The target was a disease resistance N-terminal domain-containing protein from Rosales.

Target sequence: MAEAILFPIAELIIETLGSAAVQEIKSFWNVEDELRELEGTLSTIKAVLIDAEKRQIHEEQVRVWLQRLEDVVYLADDLVDDIVTEGLQRQVMMPEKKKKNVVKKAFSRSYSSWKTLKMFRVLRWL

Starting minibinder sequence: VDEDDARLERLERELEALRAEAARRRAAGEDEEQDDSFLVKIAIEIQYFMVQLQRLIRKLRRWWRRFRAQ

The predicted pose of the binder on its target:
Amino acid sequence: MAEAILFPIAELIIETLGSAAVQEIKSFWNVEDELRELEGTLSTIKAVLIDAEKRQIHEEQVRVWLQRLEDVVYLADDLVDDIVTEGLQRQVMMPEKKKKNVVKKAFSRSYSSWKTLKMFRVLRWL
Amino acid sequence: VDEDDARLERLERELEALRAEAARRRAAGEDEEQDDSFLVKIAIEIQYFMVQLQRLIRKLRRWWRRFRAQ
């Protein structure tokens, strides 16, 4: 169950940051390399968990480790949600439209994808 | 500030070393076919991802704070 929800959320965080804010963030630090490393490690975890399932390794320690991972993933999720949401609000409230057209376009595209996935998750429990 | 970043960086390097050690032992055939070795690999990879993600979160928060101040 955690794999079915946790990993897609982690992948969306990586994709959103990679597509939405790369140009603005790159002046601050080289985020592209870090995102690539995260994607690689996530793929390794998925592969190892598939192998563990095939070997019928069902240790409670793995569940505990995944719960700890889940906590960190949701911290990242909250932060990205704030960035995407406030970034759009700042574009609407700022008078300098020409300087913000690139940022608006990047945030709008990422917001649509992010909102759709999160709304499907939330609406399933209404 | 730098203390938490330094701690996470040290943890990341330690986990990289453990990953490299495990890879060398597997290539040398020293650590074959044990369920315990699969559990250790799972633990290392999950912790490595968590540390990488925590470092990203901290850098992203700092960037976001500066971006908002503009």

Nothing was measured in the laboratory: all structures and outcomes were computed predictions.

## Round 1: positions 50 and 62

The first substitutions were M50→A and R62→F, both in the binder's second helix. M50 had rested against target R68, L69 and V72, and R62 against target F28. It would seem that the pair left predicted affinity lower, so the starting design remained the incumbent. Alanine reached only target L69, and phenylalanine found no stable partner. Lost packing at either site could have been responsible.

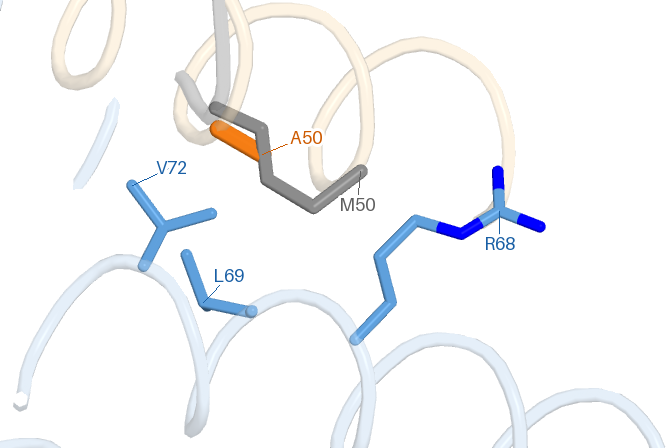
Binder M50→A beside target R68, L69 and V72, with the old side chain gray, the new one orange and target residues blue. Here and below, any dashes link polar atoms that lie close in one sampled model; a bond that most other predictions lack is treated as absent in the text.

## Round 2: positions 39 and 53

L39→R and L53→V replaced two binder leucines, the first touching target E59 and the second nestled among target L38, V72, V73 and A76. On this prediction, they would have made binding far weaker. The binder could no longer be placed reliably, leaving no contacts to interpret. Shortening a side chain in a hydrophobic cluster was a plausible cause, but so was the added charge.

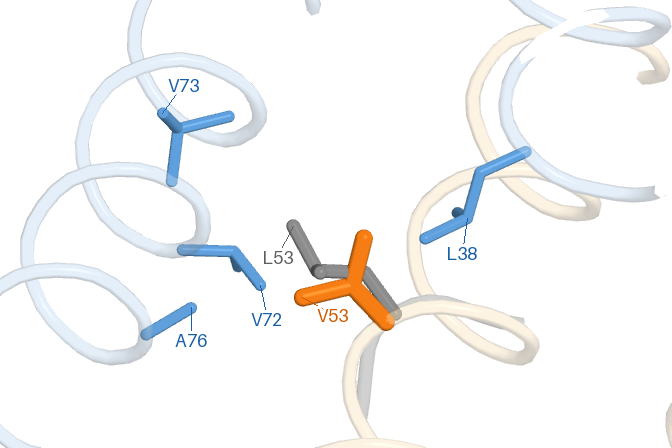
Binder L53→V with target L38, V72, V73 and A76.

## Round 3: positions 39 and 67

L39→F and F67→R altered binder residues lying against target E59 and E24, respectively. The computed verdict on the variant was detrimental. Phenylalanine extended to target Q61, V62 and W65, while binder I42 lost its contact with that tryptophan. Arginine formed a salt bridge with target E24 but approached target R90. Crowding or repulsion between like charges may have outweighed the new contacts.

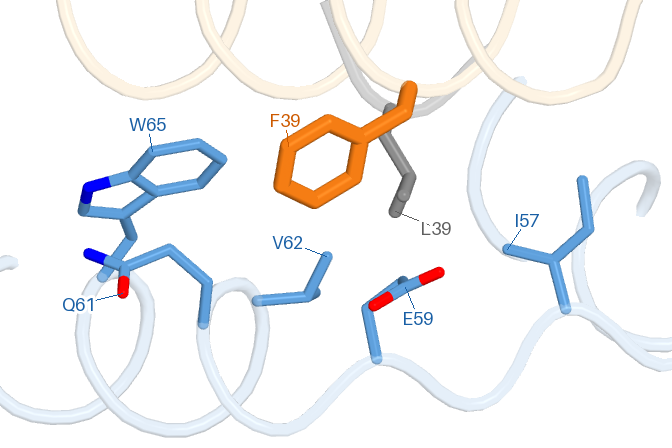
Binder L39→F with target E59, Q61, V62 and W65.

## Round 4: positions 38 and 59

F38→V was paired with K59→R. Binder F38 had leaned on target R55 and I57, while K59 touched target W29 and formed a salt bridge with E34. In the presence of both substitutions, modelled binding appeared essentially unaffected, and neither was kept. Valine retained the ring's partners and added target A52, and arginine preserved the bridge, suggesting that both did much the same work as before.

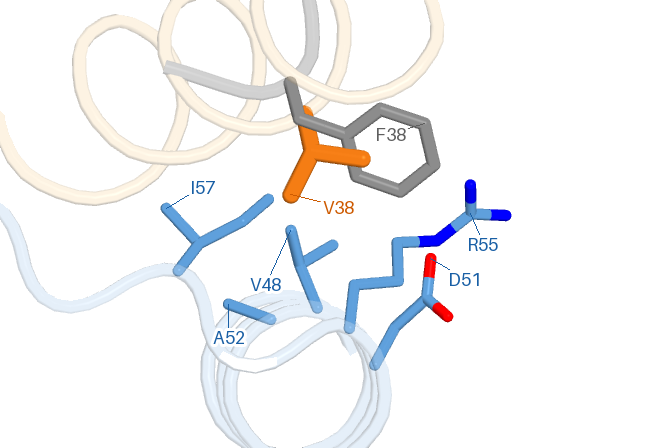
Binder F38→V with target A52, R55 and I57.

## Round 5: positions 38 and 64

Next came F38→D, beside target R55 and I57, and W64→F, where the binder's tryptophan had covered target I83 and E86. The net result was poorer predicted binding. Aspartate formed a salt bridge with target R55, and phenylalanine added target D82. However, binder R68 lost its bridge to target E86, and binder L60 left target I83, so the new charge pair may not have repaid the losses.

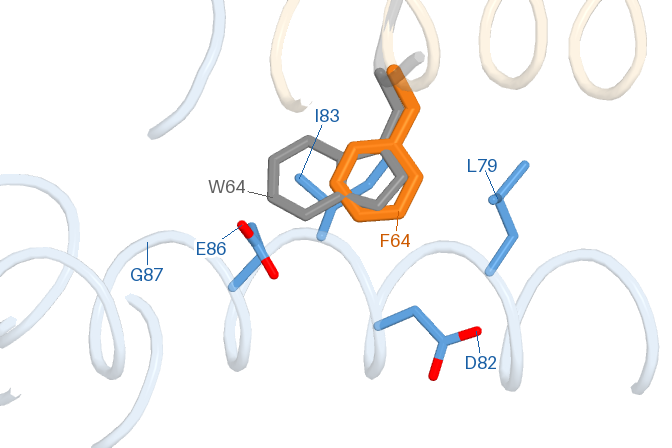
Binder W64→F with target D82, I83 and E86.

## Round 6: positions 49 and 57

F49→W and I57→Y enlarged two binder side chains. F49 had sat among target L38, T41, L42, I45 and L69, and I57 against target L75 and A76. Predicted affinity, it would seem, was left lower. Tryptophan touched only target T41, T44 and I45, tyrosine exchanged target A76 for L79, and the binder shifted. One or both rings were perhaps too bulky for the original fit.

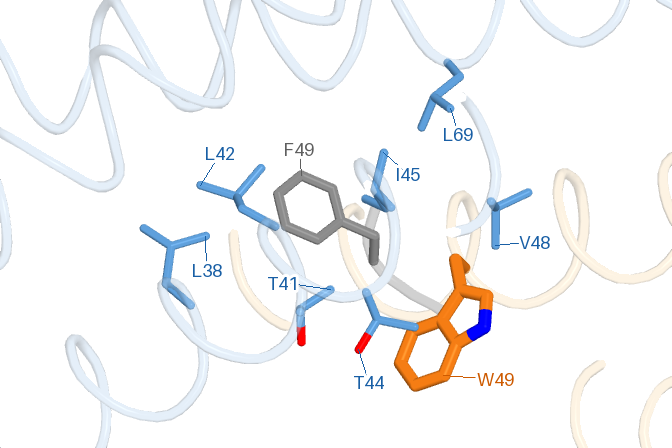
Binder F49→W with target L38, T41, L42, T44, I45 and L69.

## Round 7: positions 57 and 68

I57→M, facing target L75 and A76, accompanied R68→W. Binder R68 had made a salt bridge with target E86 and a backbone hydrogen bond to target R90. As predicted here, the pair would have weakened binding. Methionine kept the old contacts and added target L79, whereas tryptophan lay against target R90 and K100. Losing the bridge to E86 was a possible cause, as in round 5.

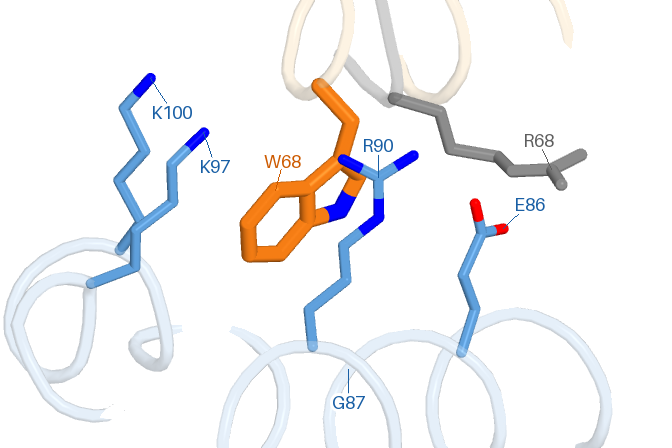
Binder R68→W with target E86, R90 and K100.

## Round 8: positions 59 and 60

K59→R returned with L60→F. Binder K59 had engaged target W29 and E34, and L60 had met target L17, W29, L79 and I83. The variant was judged detrimental to predicted binding. Arginine kept the salt bridge, but phenylalanine gave up target W29 and I83 while gaining F28. Because K59→R had been tolerated in round 4, extra bulk at position 60 was the likelier explanation.

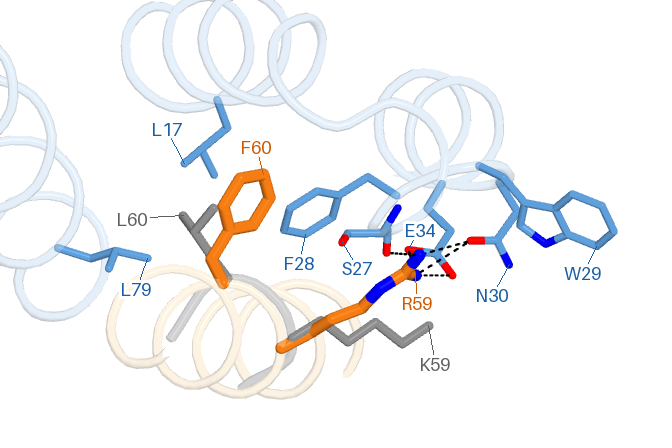
Binder L60→F and K59→R with target L17, F28, W29, E34 and L79.

## Round 9: positions 50 and 63

M50→T and W63→M reduced two binder side chains. M50 had touched target R68, L69 and V72. W63 had contacted target E24, I25, F28, W29 and I83, hydrogen bonding to the backbone of E24. With both substitutions present, modelled binding appeared enhanced, and the variant became the incumbent.

Threonine retained target L69 and V72, and methionine only W29. The binder's first helix, however, gained a foothold: R7 met target L75, L18 met target W65, and E14 formed a salt bridge with target R68. The smaller side chains may have let both helices settle against the target, although neither substitution could be credited alone.

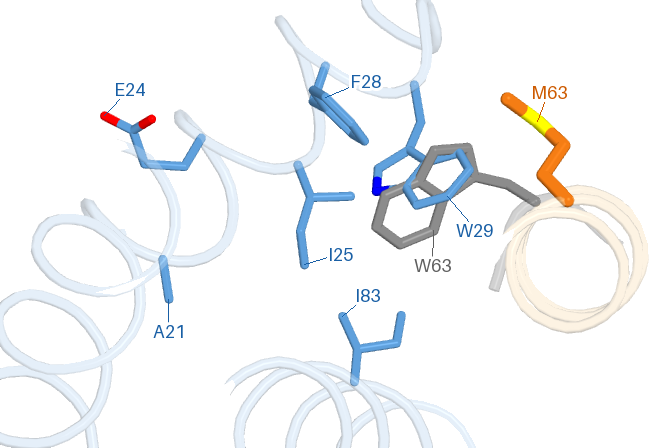
Binder W63→M with target E24, I25, F28, W29 and I83.

## Round 10: positions 53 and 54

The new incumbent received L53→F and Q54→H. Its L53 had contacted target L38, V72 and V73, while Q54 only grazed target V72 and L75. In sum, predicted binding was poorer. Phenylalanine added target A76 and histidine settled on V72, but binder T50 lost target L69 and V72. The rings may have held that neighbouring turn of helix away from the surface.

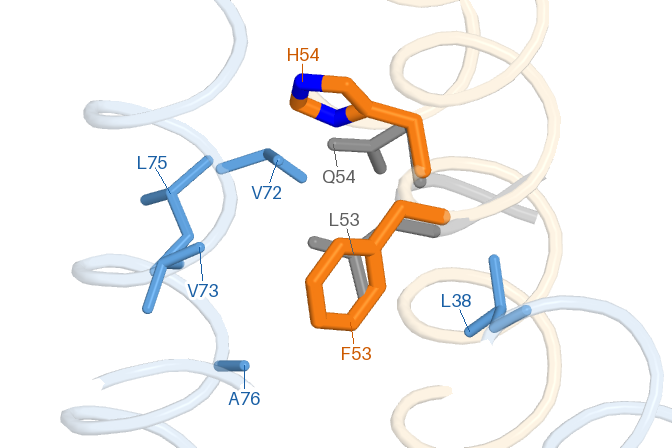
Binder L53→F and Q54→H with target L38, V72, V73, L75 and A76.

## Round 11: positions 7 and 49

R7→F and F49→R exchanged a charge and a ring within the binder. R7 had touched target L75, and F49 had lain among target I13, L38, T41, L42, I45 and L69. The exchange would seem to have lowered predicted affinity. Phenylalanine made no lasting contact, and arginine reached only target T44 and I45. The binder shifted, and its first helix lost target W65 and R68. The cost of burying a charge in a hydrophobic patch probably contributed.

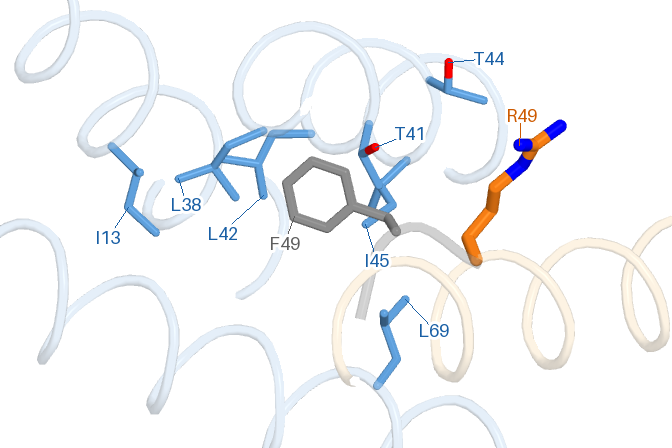
Binder F49→R with target I13, L38, T41, L42, T44, I45 and L69.

## Round 12: positions 18 and 39

L18→P and L39→I changed one leucine in each binder helix, the first against target W65 and the second against target I57 and Q61. On this prediction, binding would have become much weaker. Isoleucine touched target I57, E59 and W65, but proline had no consistent partner, and binder R7 and E14 lost their packing and salt bridge, respectively. Proline cannot donate a backbone hydrogen bond and may have distorted the first helix.

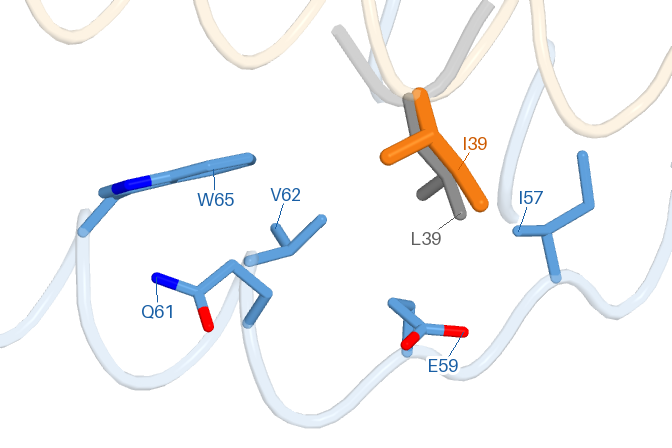
Binder L39→I with target I57, E59, Q61 and W65.

## Round 13: positions 14 and 48

E14→F was combined with Y48→R. Binder E14 had formed the salt bridge with target R68, while Y48 hydrogen bonded to target E37 and touched T41. The computed verdict was strongly detrimental. Phenylalanine did not settle on the target, and arginine kept only target T41. Two polar interactions thus disappeared together, and either loss could have driven the decline.

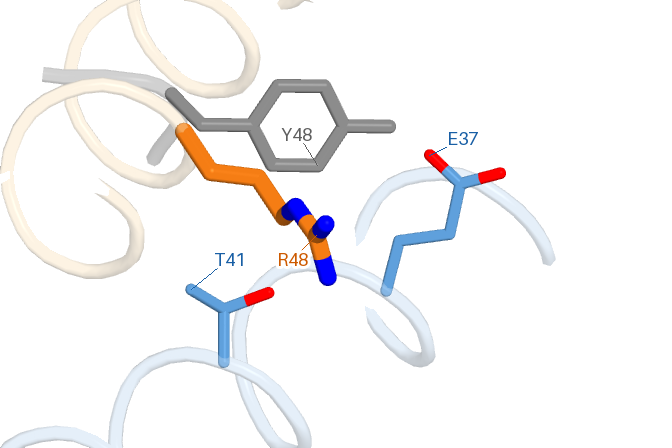
Binder Y48→R with target E37 and T41.

## Round 14: positions 7 and 49 again

R7→M altered the binder's contact with target L75, and F49→Y added a hydroxyl to the ring beside target L38, L42, I45 and L69. In their presence, predicted binding appeared largely unaffected, and the incumbent stood. Methionine still touched target L75, suggesting that this contact needed no charge. Tyrosine lay on target T44, I45 and V48, and new first-helix contacts with target W65 and R68 may have offset its move.

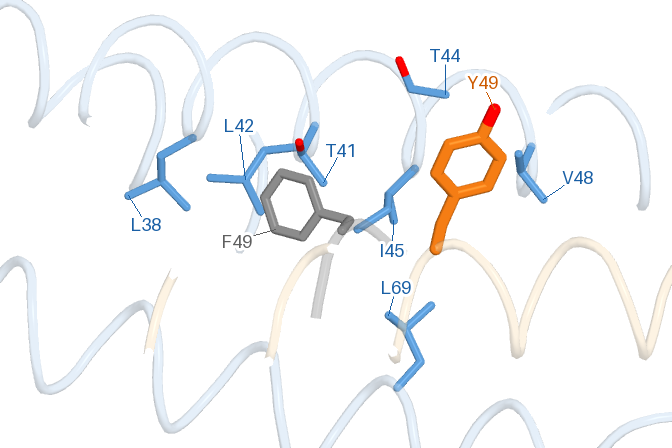
Binder F49→Y with target L38, T44, I45, V48 and L69.

## Round 15: positions 49 and 67

F49→L changed the same ring, alongside F67→R. Binder F67 had touched target F28 and W29, with a backbone hydrogen bond to target R90. On balance, predicted binding was about the same, and the pair was not retained. Leucine held target L38, T41, I45 and L69, and arginine stayed against F28 and W29. A hydrophobic side chain without a ring apparently sufficed at position 49.

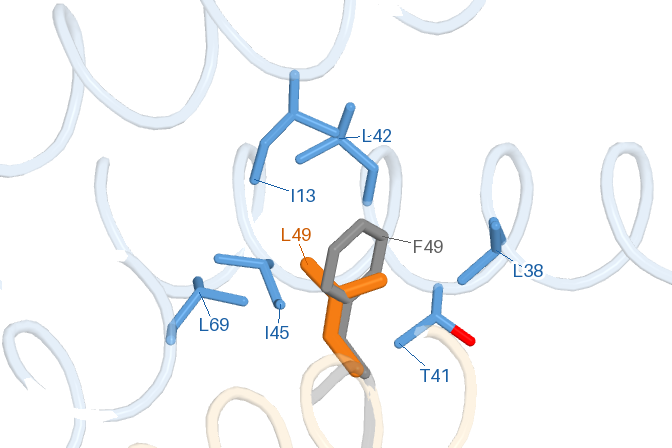
Binder F49→L with target L38, T41, I45 and L69.

## Round 16: positions 42 and 56

I42→T and L56→N made two binder positions polar. I42 had touched target V48 and V62, and L56 target V31, E34 and L35. It would seem that the pair left predicted affinity higher, and both were carried into a new incumbent.

Threonine now met target I57, while asparagine lay against target L38 and hydrogen bonded to T41. Binder L11 also gained target R68, and binder I46 gained target V62. The hydrogen bond may have offset the cost of placing an amide at the interface, but its effect could not be separated from the wider repacking.

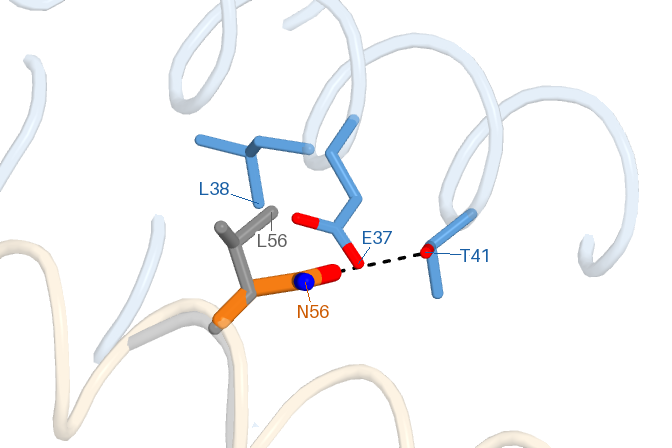
Binder L56→N with target E37, L38 and T41, the old binder superimposed on the new pose.

## Round 17: positions 50 and 67

T50→W was tried with F67→L. Binder T50 had fitted against target R68, L69 and V72, and F67 had spanned target I25, F28, W29, E86 and R90. By this prediction, the pair would have weakened binding greatly. Tryptophan added target W65 and a hydrogen bond to the backbone of target R68, but leucine kept only W29. The first helix lost packing against target R68 and L75. Tryptophan may have wedged it away, compounding the losses at position 67.

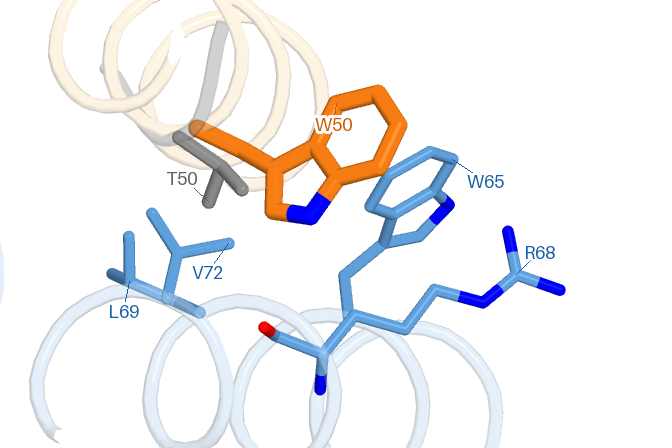
Binder T50→W with target W65, R68, L69 and V72.

## The resulting design

The best design was the incumbent from round 16, carrying I42→T, M50→T, L56→N and W63→M. It was predicted to bind far better than the starting design, and its interface was modelled with confidence.

Final sequence: VDEDDARLERLERELEALRAEAARRRAAGEDEEQDDSFLVKTAIEIQYFTVQLQRNIRKLRRMWRRFRAQ

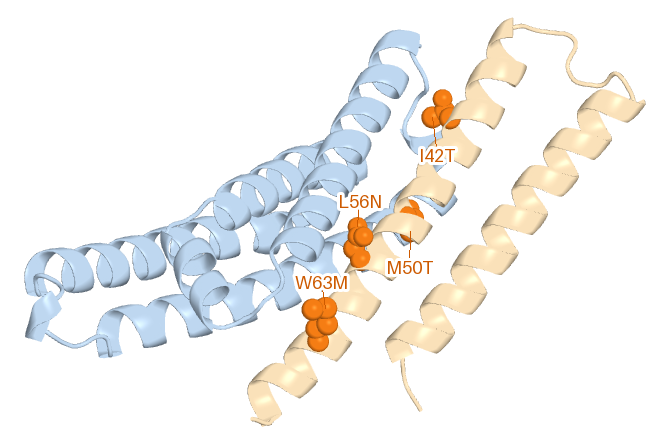
The final complex, with the target pale blue, the binder pale orange and the substituted side chains as orange spheres.

The predictions favored a largely hydrophobic face on the binder's second helix, with I46, F49, L53, I57 and L60 covering target residues including L38, I45, W65, L69, V72 and L79. Binder W64 and F67 extended this face toward target W29 and E86. Position 49 also accepted leucine or tyrosine. Threonine at 50 with methionine at 63 was preferred, as was threonine at 42 with a hydrogen-bonding asparagine at 56.

They also favored an engaged first helix, with R7, L11 and L18 against target L75, R68 and W65, and salt bridges from binder E14, K59 and R68 to target R68, E34 and E86, respectively. Since substitutions came in pairs, individual liabilities remained inferences. With that caveat, the predictions argued against larger rings at binder positions 49, 50, 53 and 60, charge at 49, proline in the first helix, and trading the charges at 14 or 68 for aromatic side chains.